# Binder mutations against a Sphingomonadaceae antitoxin domain protein

The target was the antitoxin Xre/MbcA/ParS-like toxin-binding domain-containing protein from Sphingomonadaceae.

Target sequence: MNKPFKSRFNAPRLTPEEAERQGRISRLAFARLGRDGAIAFLNTHDDTLGGRPIDLAVQGVESCATVEAALNAATATETAPGSR

Starting minibinder sequence: SRRSRRMMRELLRDAEEKAEEAEGDAREIYEEAVEIFRKALKVLEEAGDGELSEEDLEKLEELAEELLEIVRNSLPEFVDLKIDYLFIREIINQ

Computed backbone of the complex, before any changes:
Amino acid sequence: MNKPFKSRFNAPRLTPEEAERQGRISRLAFARLGRDGAIAFLNTHDDTLGGRPIDLAVQGVESCATVEAALNAATATETAPGSR
Amino acid sequence: SRRSRRMMRELLRDAEEKAEEAEGDAREIYEEAVEIFRKALKVLEEAGDGELSEEDLEKLEELAEELLEIVRNSLPEFVDLKIDYLFIREIINQ
Repeated sequence: MNKPFKSRFNAPRLTPEEAERQGRISRLAFARLGRDGAIAFLNTHDDTLGGRPIDLAVQGVESCATVEAALNAATATETAPGSR
Repeated sequence: SRRSRRMMRELLRDAEEKAEEAEGDAREIYEEAVEIFRKALKVLEEAGDGELSEEDLEKLEELAEELLEIVRNSLPEFVDLKIDYLFIREIINQ
């Protein structure tokens, strides 16, 4: 068969900058939250952030930075190796 | 490792459930992911607790590229598969 699966989707293309933000946020979420945590965080609408974090990463530099800040805040209590 | 095999089994089970629930193009995407995860799990099971050989890593690399092709340009809807790609990359880079 010479029909690759992706040829069936007419999805919008991301610009290079949008793709970079999406990839960076996905890697950060995976590193901070693990697999299940990252999926839940990226895919769940957050009223405070104003949308799904994966969409916000794509939408712009400022919304992406807000998602990064949320990820760093979310892991602060679990990743404190110097604590007792 | 044992944790990697356990997690790969979870990825496979999740994709199988999604394929059963999905319709149309989404179903085909998850069915492709199921095949990829079955092959990746087989590589890990055959290696057991030992180190992955160069051949094992080449197989995982090919499978990771197949998964990336499915998700990179598709839709933001497949966040789970995008994260699962990163897990396979983590195994390769151990």

All effects on binding were estimated from computed structures, and none has been tested by experiment.

## Helix 4 and the loop before it

The first candidate carried L86W in binder helix 4, where Leu86 lay against target Ser26, Arg27 and Phe30. Predicted affinity rose, and this candidate became the parent, the design on which further mutations were built and judged. Trp86 kept those neighbors and hydrogen-bonded to the backbone of target Gly23. The larger ring and added bond probably outweighed the loss of a salt bridge between binder Glu10 and target Arg35.

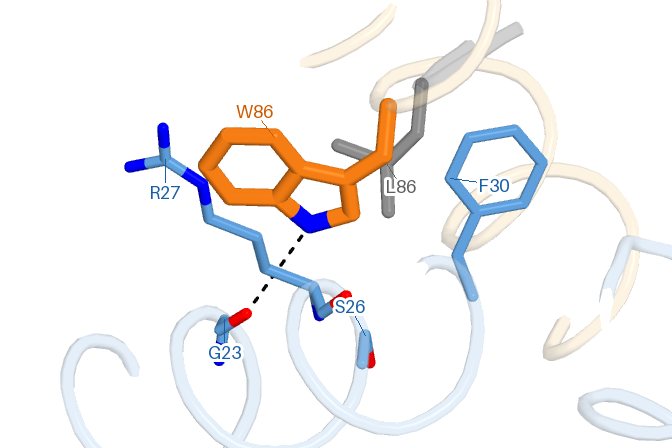
L86W, with the old side chain in gray, the new one in orange and target Gly23, Ser26, Arg27 and Phe30 in blue. The close-ups each come from a single predicted structure, whose polar contacts are dashed; the description keeps to bonds found in a majority of the models.

W86S replaced that tryptophan, which touched target Gly23, Ser26, Arg27 and Phe30, with serine. The candidate was a far poorer predicted binder, so Trp86 stayed. No reliable bound arrangement emerged, but serine was plausibly too small and polar to cover this face of the target helix.

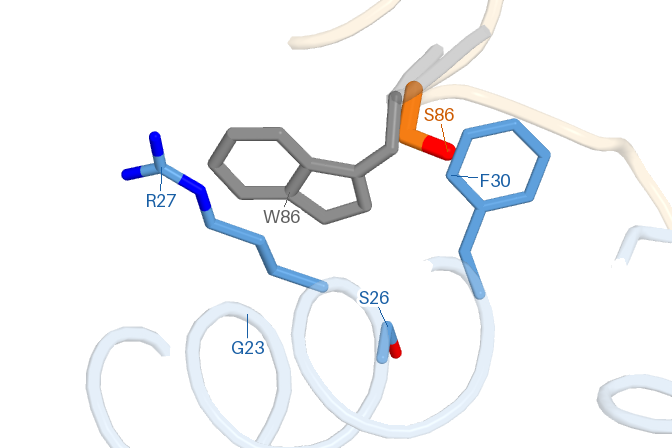
W86S laid onto the parent's pose, beside target Gly23, Ser26, Arg27 and Phe30.

In the binder loop before helix 4, N73Y changed an asparagine that only grazed target Ala11, Pro12, Arg13 and Leu14. This candidate outperformed the parent in silico and took its place. Tyr73 rested on target Ala19 and formed a backbone-to-backbone hydrogen bond with target Leu14, while binder Ser74 gained a backbone hydrogen bond to target Gln22. The ring may have steadied the loop where its main chain could pair with the target.

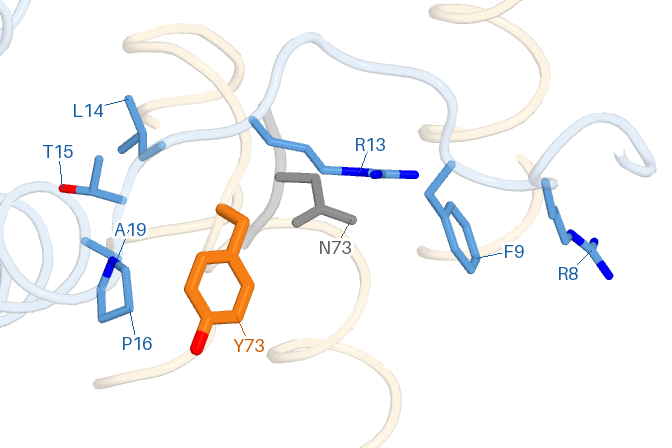
N73Y among target residues including Arg13, Leu14 and Ala19.

## Around target Phe30 and Arg35

D14R/V71A/E90G altered binder helices 1, 3 and 4. Asp14 had formed a salt bridge with target Arg35, Val71 had brushed target Gln22, and Glu90 had leaned on target Phe30. Predicted affinity fell, and the set was dropped. Arg14 paired with target Asp36 but brought positive charge close to Arg35, and neither Ala71 nor Gly90 held a lasting contact. The binder shifted, its Ile29 reaching target Phe9 while Tyr73 lost its hold on target Leu14 and Ala19. Charge repulsion or a helix loosened by glycine could have contributed, but no mutation was tested alone.

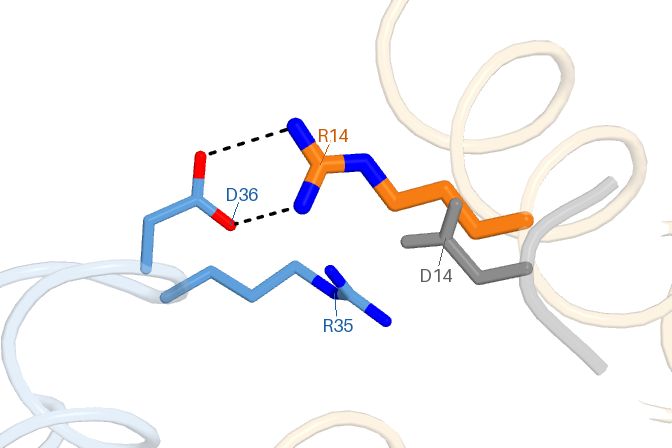
D14R beside target Arg35 and Asp36.

F87Y added a hydroxyl to a helix 4 ring that sat against target Phe30. The mutation was predicted to be harmful and was not kept. Tyr87 touched both Phe30 and Arg35 of the target, and binder Phe78 met target Phe9. However, binder Met7 left target Arg35, and binder Ser74 lost its bond to target Gln22. The hydroxyl may have been awkward to accommodate, since partly burying a polar group is costly without a hydrogen-bond partner.

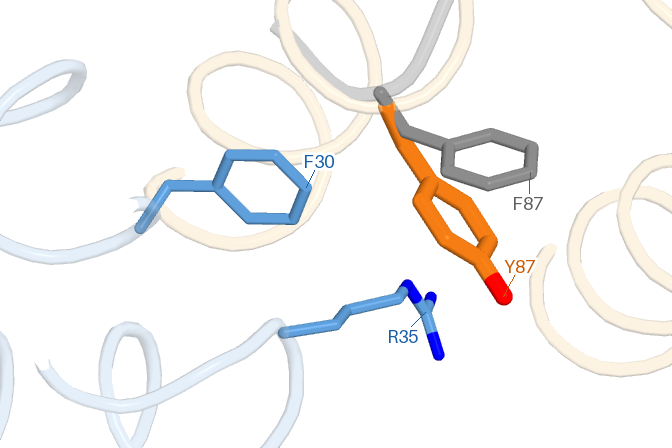
F87Y next to target Phe30 and Arg35.

The next candidate combined I70L/V79K/I83E. Ile70 in helix 3 had no consistent target contact. In helix 4, Val79 had nestled against target Leu42, Asn43 and Ile54, and Ile83 among target Ser26, Phe30, Arg35, Ala38, Ile39 and Leu42. Predicted affinity fell steeply, and the parent was retained. The binder could not be placed with confidence. Putting two charges on a largely nonpolar surface was the likeliest cause, although the three mutations' effects could not be separated.

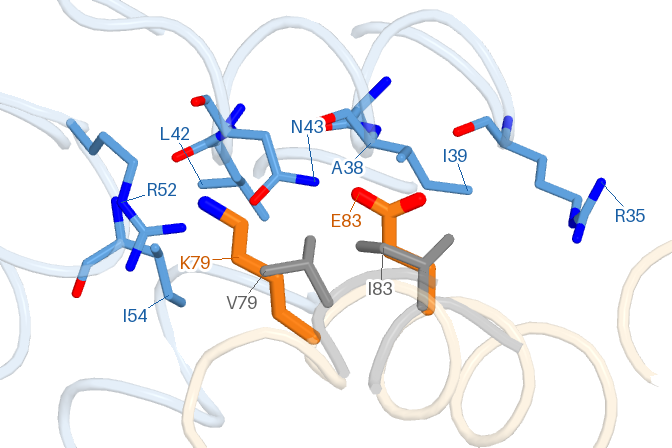
I83E and V79K laid onto the parent's pose, near target residues including Ala38, Ile39, Leu42 and Ile54.

F87R exchanged the aromatic ring facing target Phe30 for a long, positively charged side chain. The candidate greatly underperformed in silico, leaving Phe87 in place. Arg87 still reached Phe30, but binder Met7 came away from target Arg35, and binder Pro76 lost a backbone hydrogen bond to target Arg52. Taken with the tyrosine result, this suggested a preference for a nonpolar ring, with a cation especially ill suited so near Arg35.

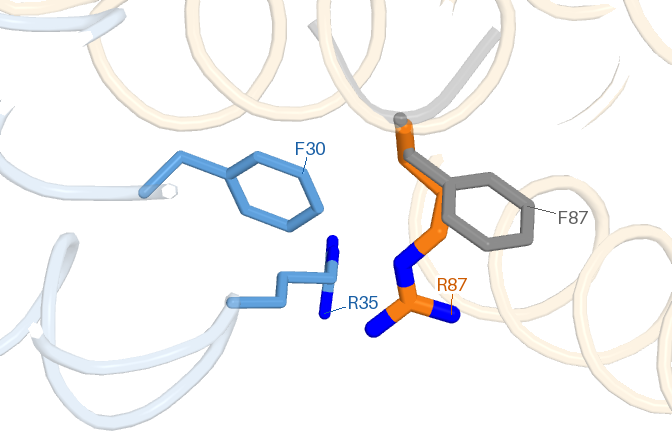
F87R with target Phe30 and Arg35.

## The target's Ile54 patch and binder helix 1

P76H changed a loop proline that touched target Ile54, Asp55 and Val58 and made the backbone hydrogen bond to Arg52. The result was a poorer predicted binder, which was set aside. His76 hydrogen-bonded to Asp55 but gave up the other partners. Binder Ser74 also lost its bond to target Gln22, though binder Phe78 gained contact with target Phe9. A new polar bond apparently could not replace proline's nonpolar fit and its restraint on the loop.

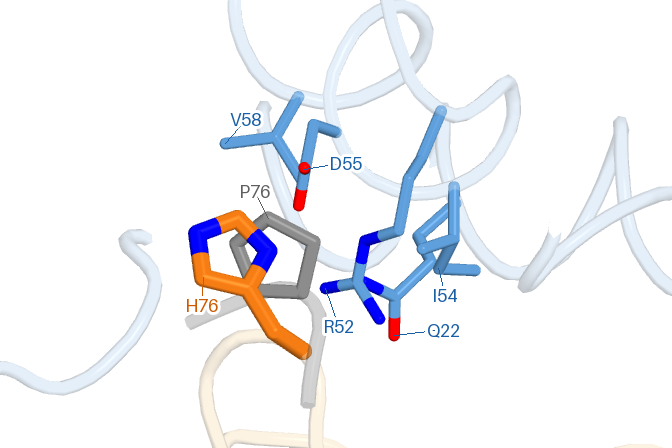
P76H near target Gln22, Arg52, Ile54, Asp55 and Val58.

E10K reversed a charge in helix 1, where Glu10 was modeled in a salt bridge with target Arg35 and close to the like-charged target Asp36. Predicted affinity hardly moved, and the parent kept Glu10. Lys10 had a like-charged neighbor of its own in Arg35. With opposite target charges side by side, attraction and repulsion may have roughly canceled for either residue.

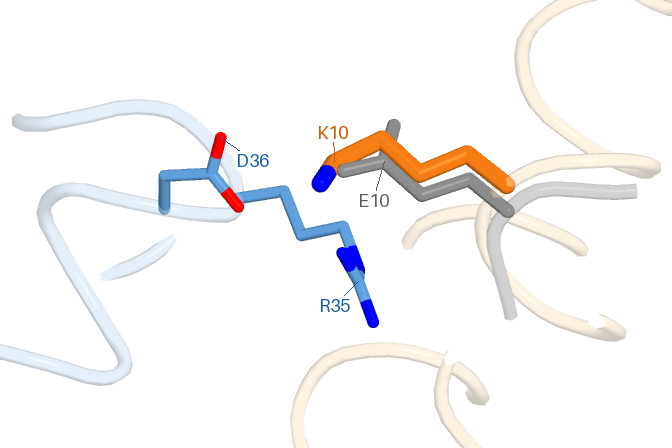
E10K beside target Arg35 and Asp36.

V79I enlarged by one carbon the helix 4 valine that contacted target Leu42, Asn43 and Ile54. The mutation was predicted to be harmless but offered no gain, so it was not adopted. Ile79 retained Leu42 and Ile54, while the Asn43 contact and the bond from binder Pro76 to target Arg52 disappeared. Either branched, nonpolar side chain seemed able to cover this patch.

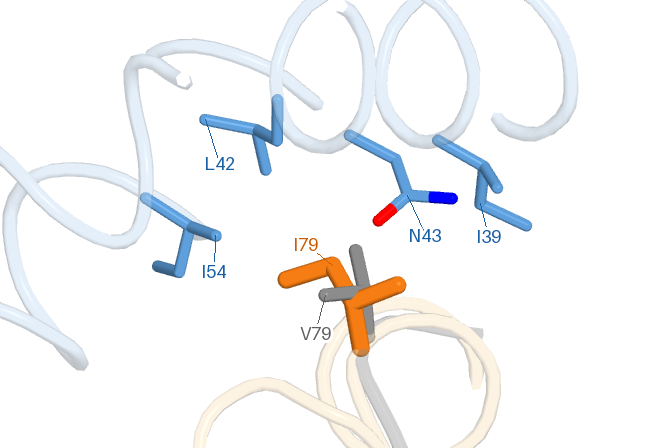
V79I with target Ile39, Leu42, Asn43 and Ile54.

## Where helices 1 and 4 meet the target

L11I/D14E/W86L joined two conservative changes in helix 1 with a return to leucine in helix 4. Leu11 had lain against target Arg35, and Asp14 had paired with its charge. Trp86 touched target Ser26, Arg27 and Phe30, though in this parent it no longer showed the Gly23 bond. The combination was predicted to be helpful and became the new parent.

Ile11, Glu14 and Leu86 each kept their predecessor's contacts, and binder Pro76 lost its bond to target Arg52, so the contacts did not explain the gain. The longer glutamate might have reached Arg35 more comfortably, but no single mutation could be credited, and the result did not show that leucine was preferable to tryptophan.

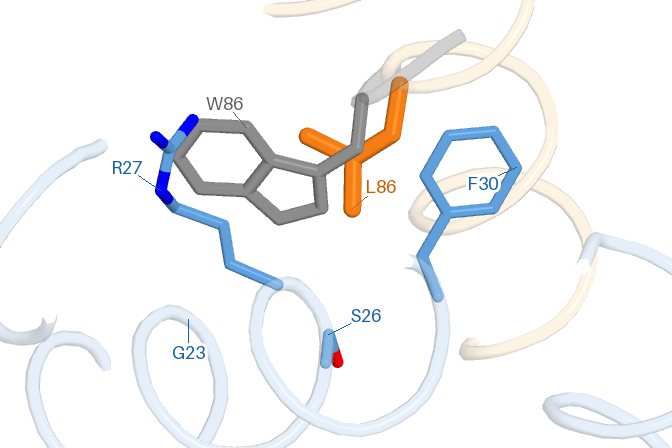
W86L facing target Gly23, Ser26, Arg27 and Phe30.

D84P placed proline within helix 4, where Asp84 made another salt bridge to target Arg35. Predicted affinity dropped sharply, and Asp84 was retained. Modeling gave no trustworthy complex. Proline removes the charge and cannot donate a helical backbone hydrogen bond, so it may also have distorted the segment carrying binder Ile83, Leu86 and Phe87.

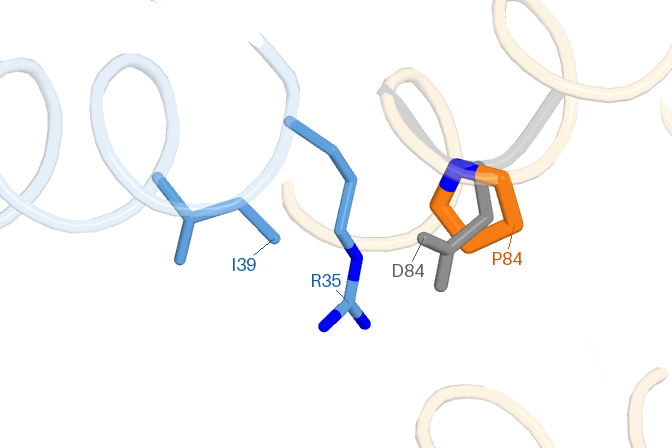
D84P laid onto the parent's pose, by target Arg35 and Ile39.

E10Y replaced the helix 1 glutamate, which in this parent lay near target Asp36 without bridging to Arg35. The candidate performed on a par with the parent in silico and was not carried forward. Tyr10 leaned on target Arg35 and removed the like-charge pairing. As acidic, basic and aromatic residues had fared similarly here, the position probably contributed little.

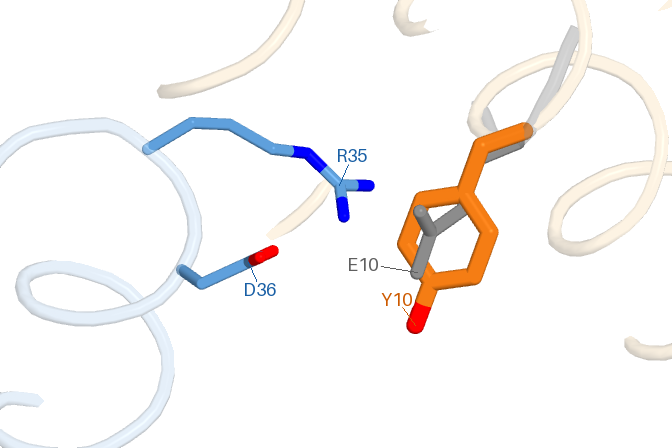
E10Y next to target Arg35 and Asp36.

## Along helix 4, the loop and the N-terminal helices

K82R altered a helix 4 lysine that made only glancing contact with target Ser26. Predicted affinity was essentially unchanged, and Lys82 remained. Arg82 approached the like-charged target Arg27, but any repulsion seemed mild, perhaps because both side chains were flexible.

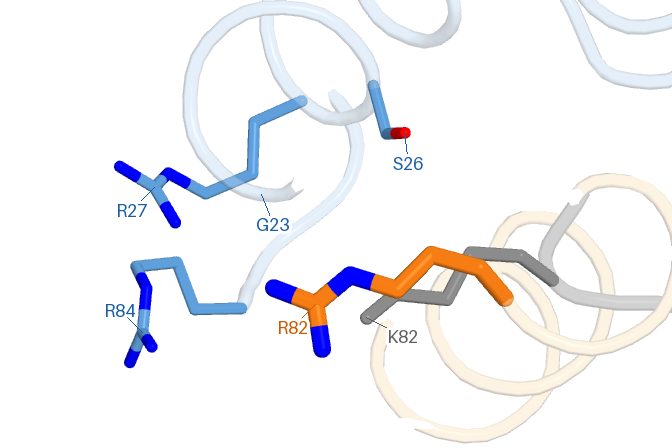
K82R with target Gly23, Ser26, Arg27 and Arg84.

Further along helix 4, Y85Q replaced a tyrosine with no persistent target contact. The mutation was predicted to be neutral, and the parent stood. Gln85 did not engage the target either, which likely explained why the ring was dispensable.

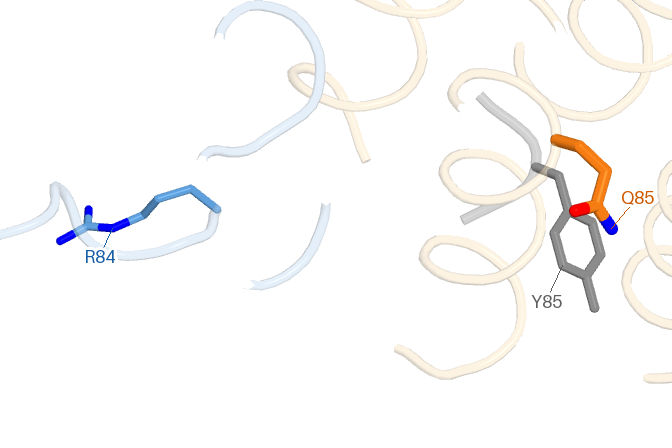
Y85Q shown with target Arg84.

I11Q/E14Q/P76Q introduced glutamines into helix 1 and the loop. Ile11 had rested on target Arg35, Glu14 had formed a salt bridge with it, and Pro76 had touched target Ile54 and Val58. This was a much poorer predicted binder and was discarded. Gln11 still touched Arg35, Gln14 hydrogen-bonded to it, and Gln76 contacted target Arg52, Ile54, Asp55 and Val58. Yet the binder moved, and its Tyr73 lost both the contact with target Arg13 and the backbone bond to Leu14. A missing charge pair and a looser loop were plausible causes, though their shares remained unknown.

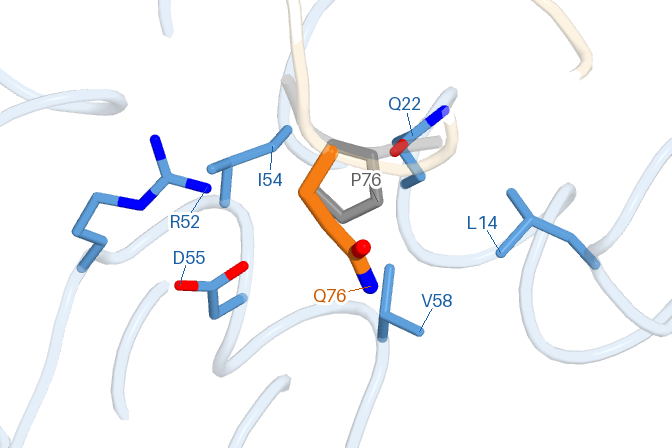
P76Q among target residues including Arg52, Ile54, Asp55 and Val58.

In helix 2, D25L changed an aspartate that sat against target Ala11. The candidate was about as good a predicted binder as the parent, which was kept. Leu25 touched target Arg8 as well as Ala11, and binder Glu10 moved away from target Asp36. Extra nonpolar contact on this possibly mobile target loop appeared to be worth little.

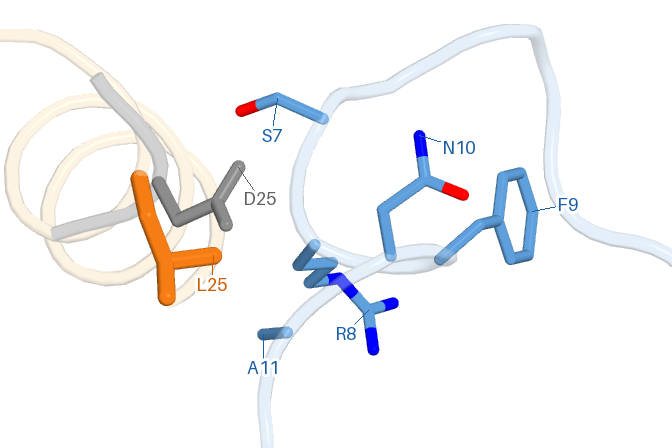
D25L alongside target Ser7, Arg8, Phe9, Asn10 and Ala11.

## The whole interface

The best design overall carried L11I/D14E/N73Y, with position 86 back at its original leucine, and was a far better predicted binder than the starting design. Its interface was modeled with confidence.

Final sequence: SRRSRRMMREILREAEEKAEEAEGDAREIYEEAVEIFRKALKVLEEAGDGELSEEDLEKLEELAEELLEIVRYSLPEFVDLKIDYLFIREIINQ

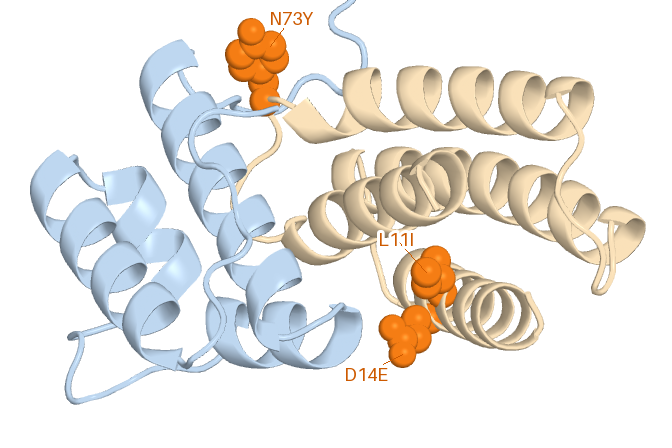
The final complex, with the target in pale blue, the binder in pale orange and the side chains that differ from the start as orange spheres.

The predictions favored a nonpolar face on binder helix 4. Ile83 sat at its center, with valine or isoleucine at 79 against target Leu42 and Ile54, and with leucine or tryptophan at 86 and phenylalanine at 87 against target Phe30. In the binder loop, they favored Tyr73, whose backbone paired with target Leu14, and Pro76 against target Ile54 and Val58. Acidic residues at binder positions 14 and 84 complemented target Arg35, with a nonpolar residue at 11 alongside, although that evidence came only from combined mutations and a proline substitution.

Binder positions 10, 25, 82 and 85 tolerated the changes tried without predicted benefit. The models argued against small polar or charged residues on the nonpolar face, a hydroxyl on the ring at 87, proline within helix 4, and replacing Pro76. They also disfavored the combinations that removed the negative charge at 14 and dislodged Tyr73, even when new contacts formed elsewhere.